# Design review: a nanobody against ribosomal protein uL29

The target is the bacterial large ribosomal subunit protein uL29.

Target sequence: MKAKEIRELSAEELEVKLVELKKDLFNLRLQHATNQLDNPTRIADVKRDIARVNTILRERQLAEKA

Starting nanobody, numbered sequentially rather than by an antibody scheme: QVQLVETGGGLVQPGGSLRLSCTASGFTSYVPRMRWVRQAPGKGLEWLSGIYVLTGVATYADSVKGRFTISRDNAKNTLYLQMNSLQPDDTAVYFCAAKKYTISKESKTIKVLDYWGQGTQVTVSS

Structure prediction before any mutation:
């Protein structure tokens, strides 16, 4: 995902997205461990998306009340 | 379902400290936002501090910044409020509250549900 796309999401949407990405990463790691993952670069891509979402989400959360 | 139970309230002398606990049960894969809110006698609700469970970001109201610390123990699924340098105007019922997200498939939107505990009394008096 591009940073512009991530910044268009609401804080709630970003929290849900982050949970979904972490689930995706878990499943990809399981597929890799069982030799079922054809494209292992997908793991790196999901990790990058997690980092971007987490950075933007933390920036917003510091500016608002929980 | 989500249930929140506060403990740790009581009577304390001015300048004293208390640690409030909020034990949460029924959380699912959705990540709650948790907060402490108090209500002094005859007053409205006052937000004190909040924490975002997934990222660990914590924020504070100016009235308690530097005296109160919010924290969470993931293993015990328990939210804490460490209260230091307590004064008589900190006397209140202290509530733990949490927001839970669900996805509505019908409208393809995120619904936010708000859960509150029963509260615990904190009294600061000589």
């Amino acid at each position: 995902m591009k940073a512009k796309e991530i910044r268009e999401l609401s804080a709630e949407e970003l929290e849900v997205k982050l949970v979904e990405l972490k689930k995706d990463l878990f499943n990809l790691r399981l597929q890799h461990a069982t030799n079922q993952l054809d494209n292992p670069t997908r793991i790196a891509d999901v990790k990058r998306d997690i980092a971007r979402v987490n950075t933007i989400l933390r920036e917003r959360q510091l500016a608002e009340k929980a | 379902q989500v249930q929140l139970v506060e403990t740790g309230g009581g009577l304390v002398q001015p300048g004293g400290s208390l640690r409030l606990s909020c034990t949460a049960s029924g959380f699912t894969s959705y990540v709650p936002r948790m907060r402490w809110v108090r209500q002094a006698p005859g007053k409205g609700l006052e937000w004190l501090s909040g924490i975002y469970v997934l990222t660990g970001v914590a924020t504070y109201a100016d009235s308690v910044k530097g005296r109160f610390t919010i924290s969470r123990d993931n293993a015990k699924n328990t939210l804490y409020l460490q209260m230091n340098s307590l004064q008589p105007d900190d006397t209140a019922v202290y509530f733990c509250a949490a927001k839970k997200y669900t996805i509505s498939k019908e409208s393809k939107t995120i619904k936010v549900l708000d859960y509150w505990g029963q509260g615990t009394q904190v009294t600061v008096s000589s």

All structures and binding outcomes here are computed predictions, and none comes from an experiment.

## The CDR1 and CDR2 loops

The first variant carries Ser29Asp in the binder's CDR1. The starting design, which is the current lead, has no reliable placement on the target, so Ser29 has no assignable contacts. For this variant, predicted affinity relative to the current lead stays about level. The added negative charge leaves the pose unresolved, and Ser29 stays.

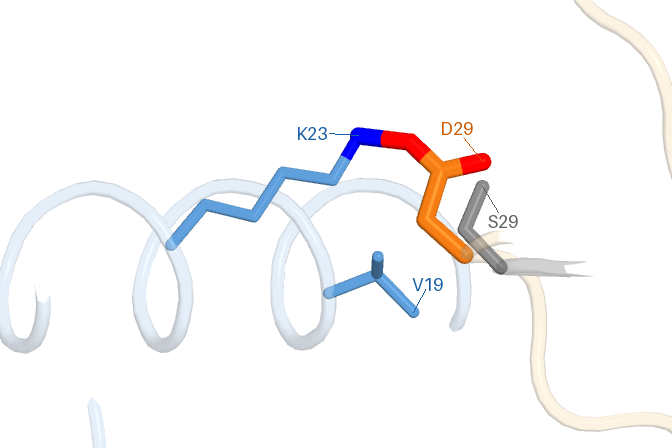
Ser29Asp is shown with target Val19 and Lys23, with the old side chain in gray, the new one in orange and target residues in blue. Each close-up shows one of several predicted models, with close polar atoms joined by dashes; the text counts only contacts that most of the models share.

Tyr52Arg puts a positive charge in place of a CDR2 aromatic ring whose partners are likewise unknown. With this edit applied, binding is predicted to be reduced. There is still no trustworthy pose, so contacts cannot explain the loss, and the edit is dropped.

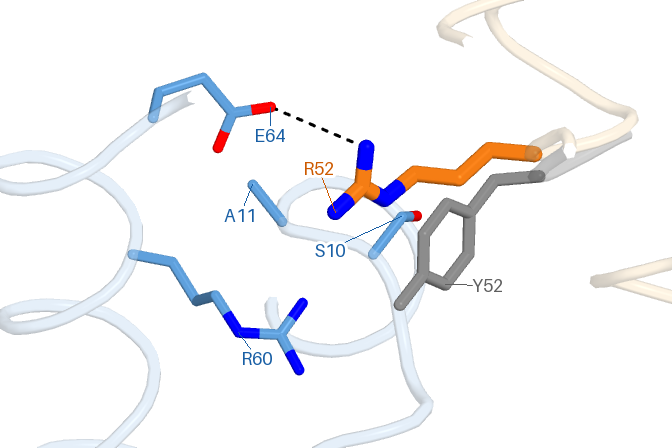
Tyr52Arg is shown with target Ser10, Ala11, Arg60 and Glu64, with the old binder laid onto the new pose.

Tyr52Phe removes only the hydroxyl from the same residue. This variant is modelled as about equal to the current lead in binding. Its placement remains uncertain, and Tyr52 stays. Set beside the arginine result, it suggests that the ring matters more than the hydroxyl.

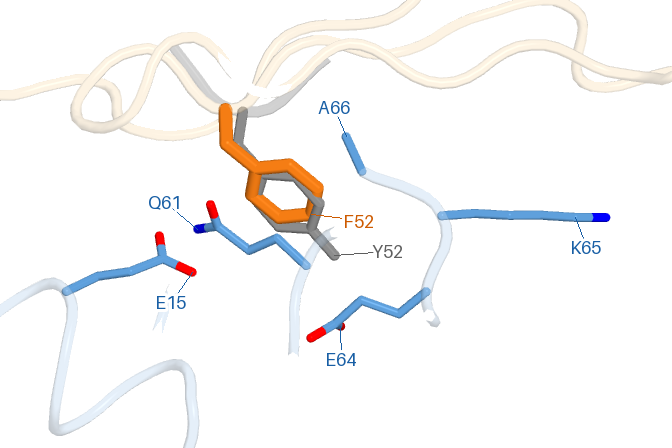
Tyr52Phe is shown with target Glu15, Gln61, Glu64, Lys65 and Ala66.

Tyr30Ile replaces a CDR1 tyrosine, also without defined contacts, with a smaller, branched hydrophobic residue. Predicted affinity for the target rises. The binder now takes a definite pose, in which Ile30 only grazes target Val19. So light a contact hardly explains the gain, and removing the bulky ring may be what lets the loop settle. This variant becomes the current lead.

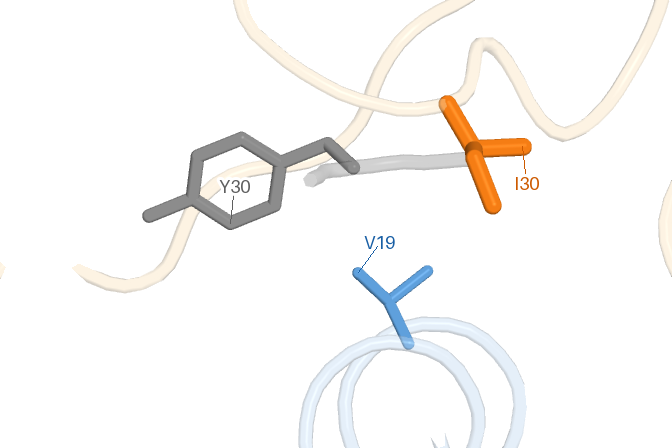
Tyr30Ile is shown with target Val19, with the old binder laid onto the new pose.

## The Arg58 helix and the Glu12–Glu15 patch

Thr55Arg alters a CDR2 residue that rests against target Leu57, Arg58 and Gln61, with a backbone hydrogen bond to Arg58 and another hydrogen bond to Gln61. With this edit applied, binding is expected to weaken. The pose becomes uncertain. A long cationic side chain probably fits poorly in a snug site beside target Arg58, and Thr55 is kept.

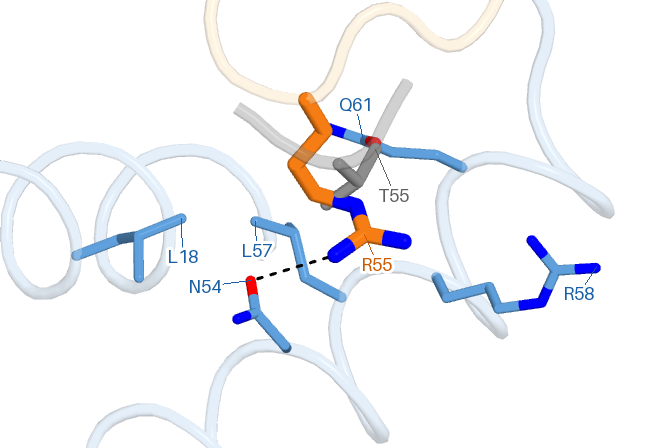
Thr55Arg is shown with target Leu18, Asn54, Leu57, Arg58 and Gln61.

Arg33Gln neutralizes a CDR1 arginine that forms salt bridges with target Glu12 and Glu15 and also lies against Glu15. The variant is a weaker predicted binder than the current lead. It has no dependable pose, which suggests that this design relies on those salt bridges and that glutamine alone cannot replace them. The edit is not carried forward.

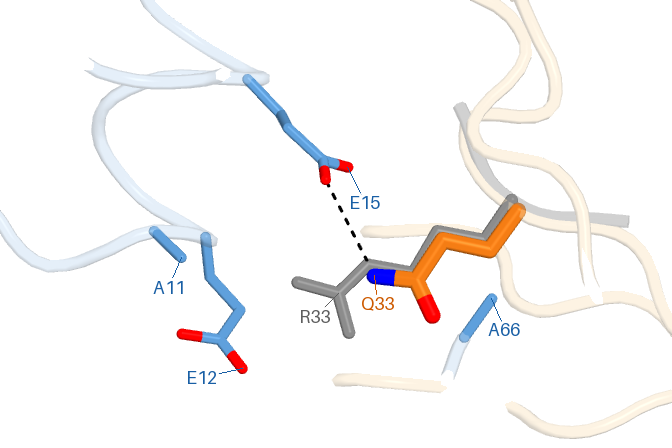
Arg33Gln is shown with target Ala11, Glu12, Glu15 and Ala66.

Tyr101Thr shortens a CDR3 residue that leans on target Glu12. For this variant, computed affinity falls. The binder again loses its settled placement, plausibly because threonine is too short to cover the surface that the ring reaches. The current lead is unchanged.

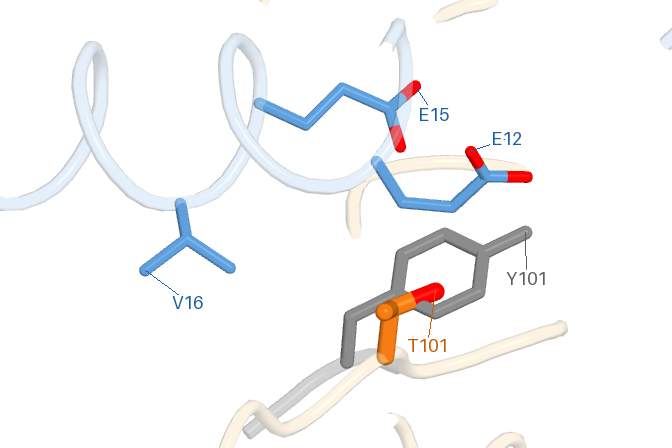
Tyr101Thr is shown with target Glu12, Glu15 and Val16.

The next variant combines Pro32Ser, Arg33Ser and Lys100Glu. Binder Pro32 touches target Glu15, Arg33 pairs with Glu12 and Glu15, and Lys100 in CDR3 has no persistent partner. With these edits applied, predicted binding is enhanced, and all three enter the current lead.

Ser32 now hydrogen-bonds to target Glu15, while Ser33 and binder Arg35 both meet target Ala66. Binder Tyr52 loses its contact with target Lys65 and its hydrogen bond to the Ala66 backbone. The salt bridges from position 33 are thus dispensable in this setting. Two small serines may let CDR1 sit closer, although no single edit can be credited.

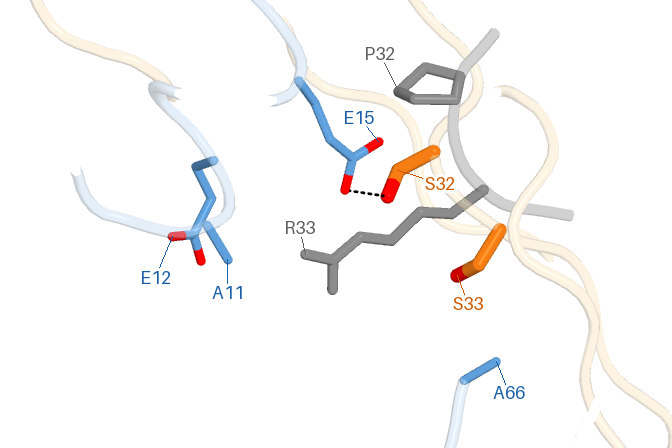
Arg33Ser and Pro32Ser are shown with target Ala11, Glu12, Glu15 and Ala66.

## CDR2 and the target's C-terminal stretch

Tyr52Trp comes together with Thr102Ile and Val112Ala. Binder Tyr52 contacts target Gln61 and Ala66 and hydrogen-bonds to Glu64, while the two CDR3 residues make no lasting contact. This variant is a stronger predicted binder than the current lead and replaces it.

Trp52 lies across target Gln61, Glu64 and Ala66, without the Glu64 hydrogen bond, and Ile102 and Ala112 still lack steady partners. The broader ring is a plausible source of the gain, but indirect effects of the CDR3 edits cannot be separated from it.

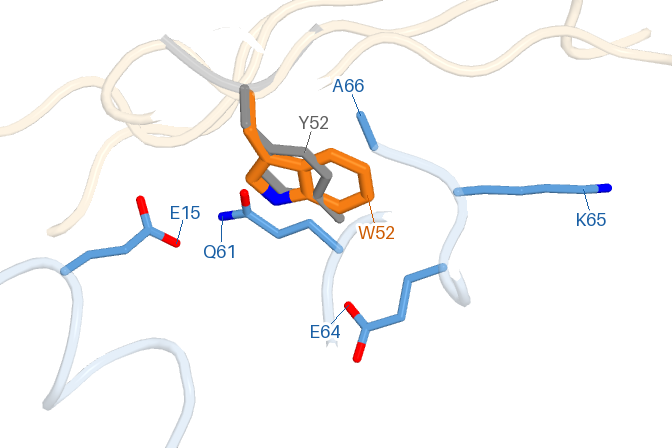
Tyr52Trp is shown with target Glu15, Gln61, Glu64, Lys65 and Ala66.

Ser32Tyr, Ser33Arg and Trp52Tyr are applied together. In the current lead, Ser32 hydrogen-bonds to target Glu15, Ser33 touches Ala66, and Trp52 covers Gln61, Glu64 and Ala66. Predicted affinity falls sharply, and none of the edits is kept.

Arg33 regains its salt bridges to target Glu12 and Glu15, but Tyr32 finds no stable partner and Tyr52 covers only Gln61 and Ala66. Elsewhere, binder Val31 meets target Glu15 and binder Lys105 pairs with Glu20. Against that, binder Ile30 leaves Val16, Thr55 stops packing against Arg58, and Tyr101 loses a hydrogen bond to Glu15. The bulkier CDR1 may shift the whole interface, at a cost that added salt bridges do not repay.

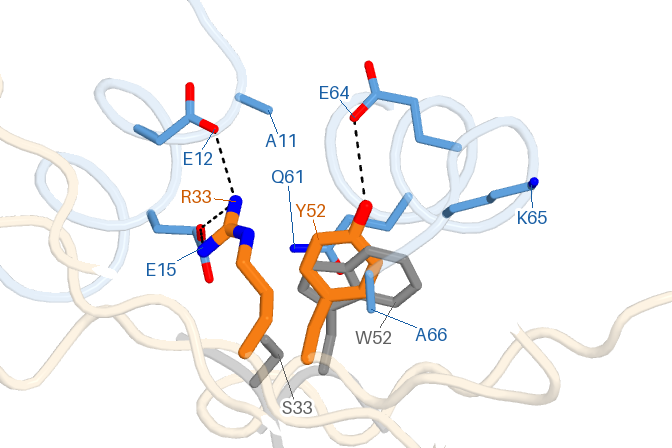
Trp52Tyr and Ser33Arg are shown with target residues including Glu12, Glu15, Gln61, Glu64 and Ala66.

Another variant joins Ile30Arg, Trp52Tyr and Thr55His. Binder Ile30 sits on target Val16 and Val19, Trp52 on Gln61, Glu64 and Ala66, and Thr55 on Leu57, Arg58 and Gln61. With these edits applied, modelled binding is greatly reduced. No reliable pose remains. A charge against two valines and a ring in the threonine site are both plausible causes, though their shares are unknown. The current lead stands.

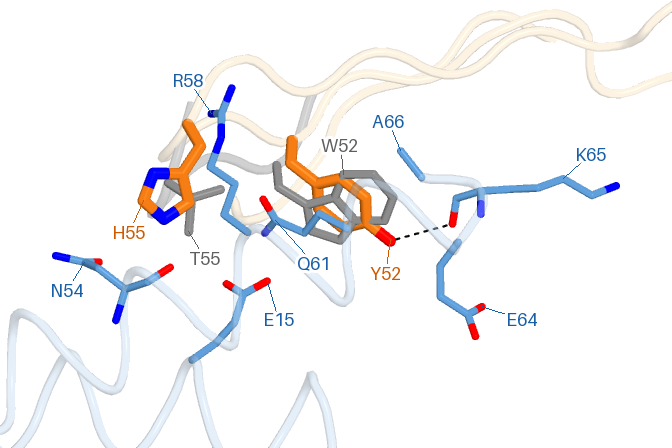
Trp52Tyr and Thr55His are shown with target residues including Asn54, Arg58, Gln61, Glu64 and Ala66.

Gly50Leu, Leu54Tyr and Val57Thr all lie in CDR2. Gly50 just brushes target Ala66, Leu54 contacts Glu15, Leu18 and Val19, and Val57 contacts Arg58, Gln61 and Leu62. This variant is predicted to be a far weaker binder than the current lead and is set aside. It cannot be placed with confidence. Added bulk at positions 50 and 54 may crowd the interface, and a hydroxyl at 57 may suit target Leu62 poorly, but none of these edits is tested alone.

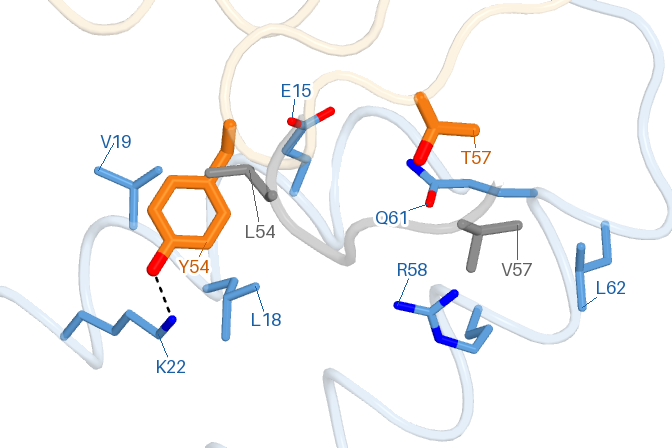
Leu54Tyr and Val57Thr are shown with target residues including Glu15, Leu18, Val19, Arg58, Gln61 and Leu62.

## CDR3 and the Ala66 edge

Tyr101Leu replaces a CDR3 ring that by now lies against target Glu12 and Glu15 and hydrogen-bonds to Glu15. For this variant, predicted affinity rises, and it becomes the current lead.

Leu101 keeps both packing contacts without the hydrogen bond. Binder Lys99 gains a salt bridge to target Glu12, and Trp52 gains a hydrogen bond to the backbone of target Gln61. Given the earlier loss with threonine, this position seems to need enough hydrophobic reach to cover the glutamates' methylene groups. Even charged residues offer nonpolar surface along their stems.

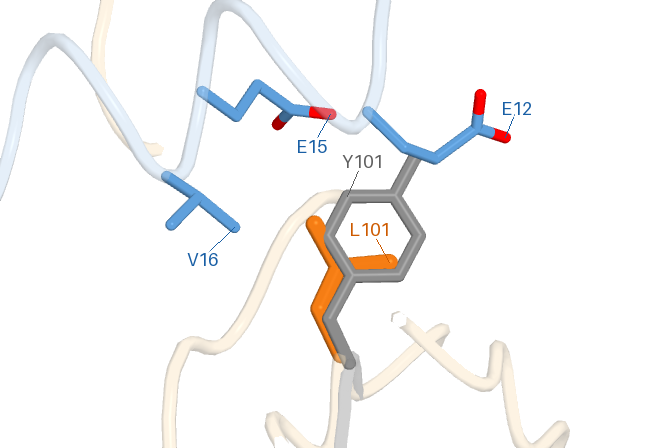
Tyr101Leu is shown with target Glu12, Glu15 and Val16.

Arg35Leu changes a CDR1 residue that rests on target Ala66. With this edit applied, binding is predicted to be reduced, so Arg35 stays. Leu35 scarcely reaches Ala66. Binder Trp47 and Trp52 lose their hydrogen bonds to the target backbone at Ala66 and Gln61, and Thr59 leaves target Leu62, although Trp52 picks up Lys65. Arginine's length, and perhaps its charge near the terminal carboxylate, may hold the end of the target chain in place.

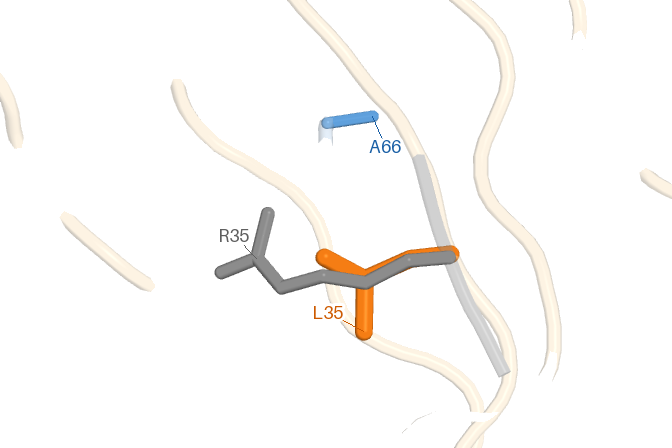
Arg35Leu is shown with target Ala66.

Glu106Ser removes a charge from a CDR3 position with no regular target contact. The variant is essentially no different from the current lead in computed binding. Ser106 also makes no steady contact, as fits a position outside the interface, and Glu106 is retained.

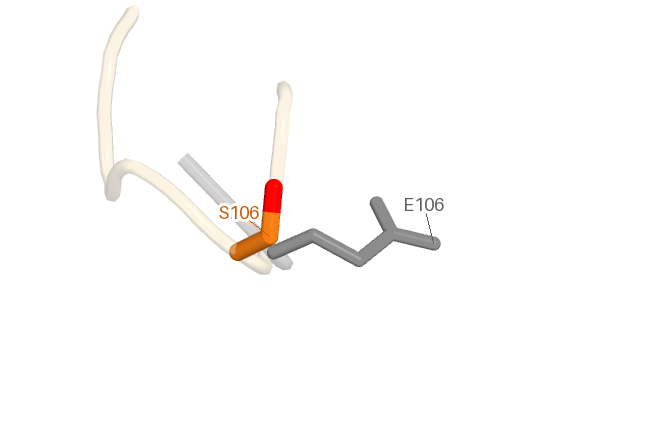
Glu106Ser is shown with no target residue close enough to be drawn.

## The joint face of CDR1 and CDR2

Thr55Trp enlarges the CDR2 residue that packs against target Leu57 and Arg58 and hydrogen-bonds to Arg58 and Gln61. Predicted affinity relative to the current lead falls, and the edit is dropped. Trp55 touches target Arg58, Gln61 and Leu62 but makes neither hydrogen bond, and binder Val57 loses its contacts with those same residues. The ring apparently displaces a useful neighbor. As with arginine, the site seems to prefer something compact.

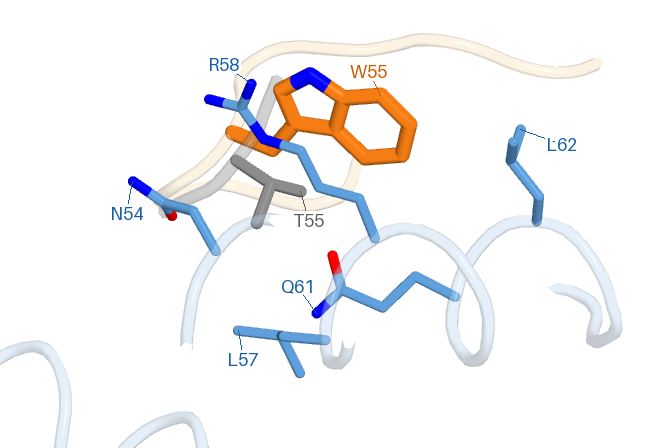
Thr55Trp is shown with target Asn54, Leu57, Arg58, Gln61 and Leu62.

Ser32Glu, Ser33Asp and Gly50Thr alter three small binder residues. Ser32 hydrogen-bonds to target Glu15, Ser33 contacts Ala66, and Gly50 is just within reach of Ala66. With these edits applied, expected binding is much reduced, and the current lead is kept. The variant has no well-defined pose. Repulsion between the new carboxylates and target Glu12 and Glu15 is a likely factor, though crowding at position 50 may contribute.

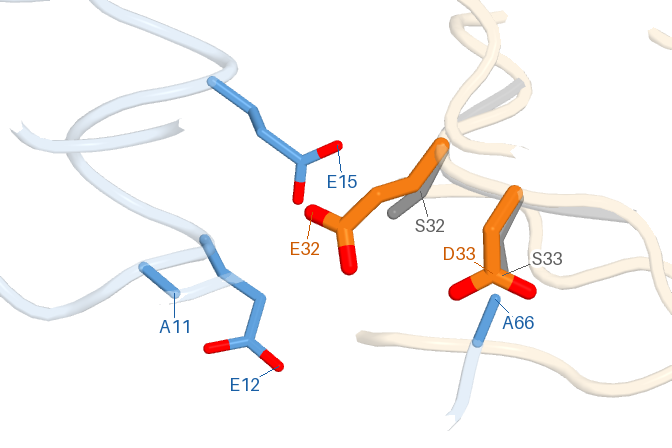
Ser32Glu and Ser33Asp are shown with target Ala11, Glu12, Glu15 and Ala66, with the variant laid onto the earlier design's pose.

Ile30Tyr, Ser33Asn and Trp52Tyr are combined next. Binder Ile30 contacts target Val16 and Val19, and Ser33 contacts Ala66. Trp52 covers target Gln61, Glu64 and Ala66 and bonds to the Gln61 backbone. This variant is a far weaker predicted binder than the current lead and is not adopted.

Tyr30 touches target Glu15 and Val19 and hydrogen-bonds to Glu15, but leaves Val16. Asn33 still meets Ala66, and Tyr52 trades the Gln61 backbone bond for one to Glu64. Binder Leu54 moves from target Glu15 and Val19 to Leu18, and Thr59 loses Leu62. The new hydrogen bonds seem not to offset the disturbed packing, although the loss cannot be assigned to one edit.

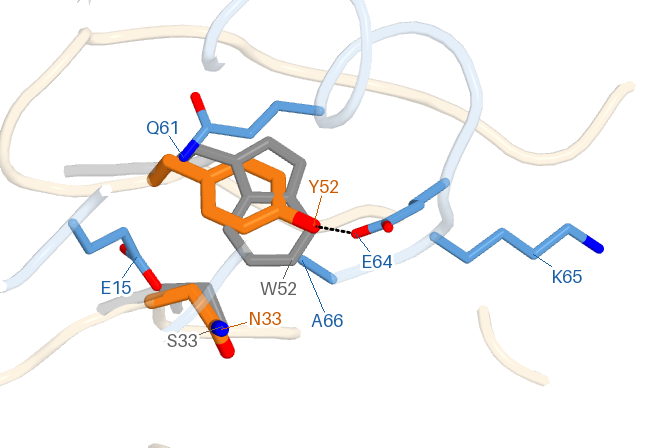
Trp52Tyr and Ser33Asn are shown with target Glu15, Gln61, Glu64, Lys65 and Ala66.

## The whole interface

The best design overall carries Tyr30Ile, Pro32Ser, Arg33Ser, Tyr52Trp, Lys100Glu, Tyr101Leu, Thr102Ile and Val112Ala. It is predicted to bind far better than the starting design, and its interface is modelled with confidence.

Final sequence: QVQLVETGGGLVQPGGSLRLSCTASGFTSIVSSMRWVRQAPGKGLEWLSGIWVLTGVATYADSVKGRFTISRDNAKNTLYLQMNSLQPDDTAVYFCAAKELIISKESKTIKALDYWGQGTQVTVSS

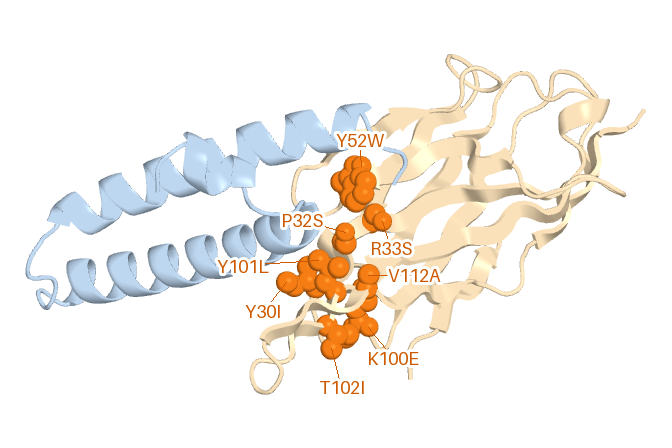
The final complex is shown with the target in pale blue, the binder in pale orange and the side chains that differ from the start as orange spheres.

Along the target helix from Glu12 to Val19, the predictions favor aliphatic packing with a few well-placed polar partners. Binder Ile30 covers target Val16 and Val19, and Leu101 covers Glu12 and Glu15, and each is supported by a single-edit variant. Binder Leu54, Ile103 and Ile110 extend that surface, while Ser32 hydrogen-bonds to target Glu15 and Lys99 pairs with Glu12.

From target Leu57 to Ala66, the predictions favor a compact, hydrogen-bonding threonine at binder position 55, a long arginine at 35, and an aromatic ring at 52, probably tryptophan. Binder Ser33, Val57, Thr59 and framework Trp47 complete this side. Ala66 ends the modelled target sequence, so contacts there could differ in a longer protein.

The predictions disfavor bulk at binder position 55, arginine at 52, leucine at 35 and a side chain as short as threonine at 101. With less certainty, since the edits come in groups, they also disfavor acidic or bulky pairs at 32 and 33, charge at 30, larger residues at 50 and 54, and a polar residue at 57. Overall, they favor preserving close packing on both target segments over adding salt bridges or hydrogen bonds at its expense.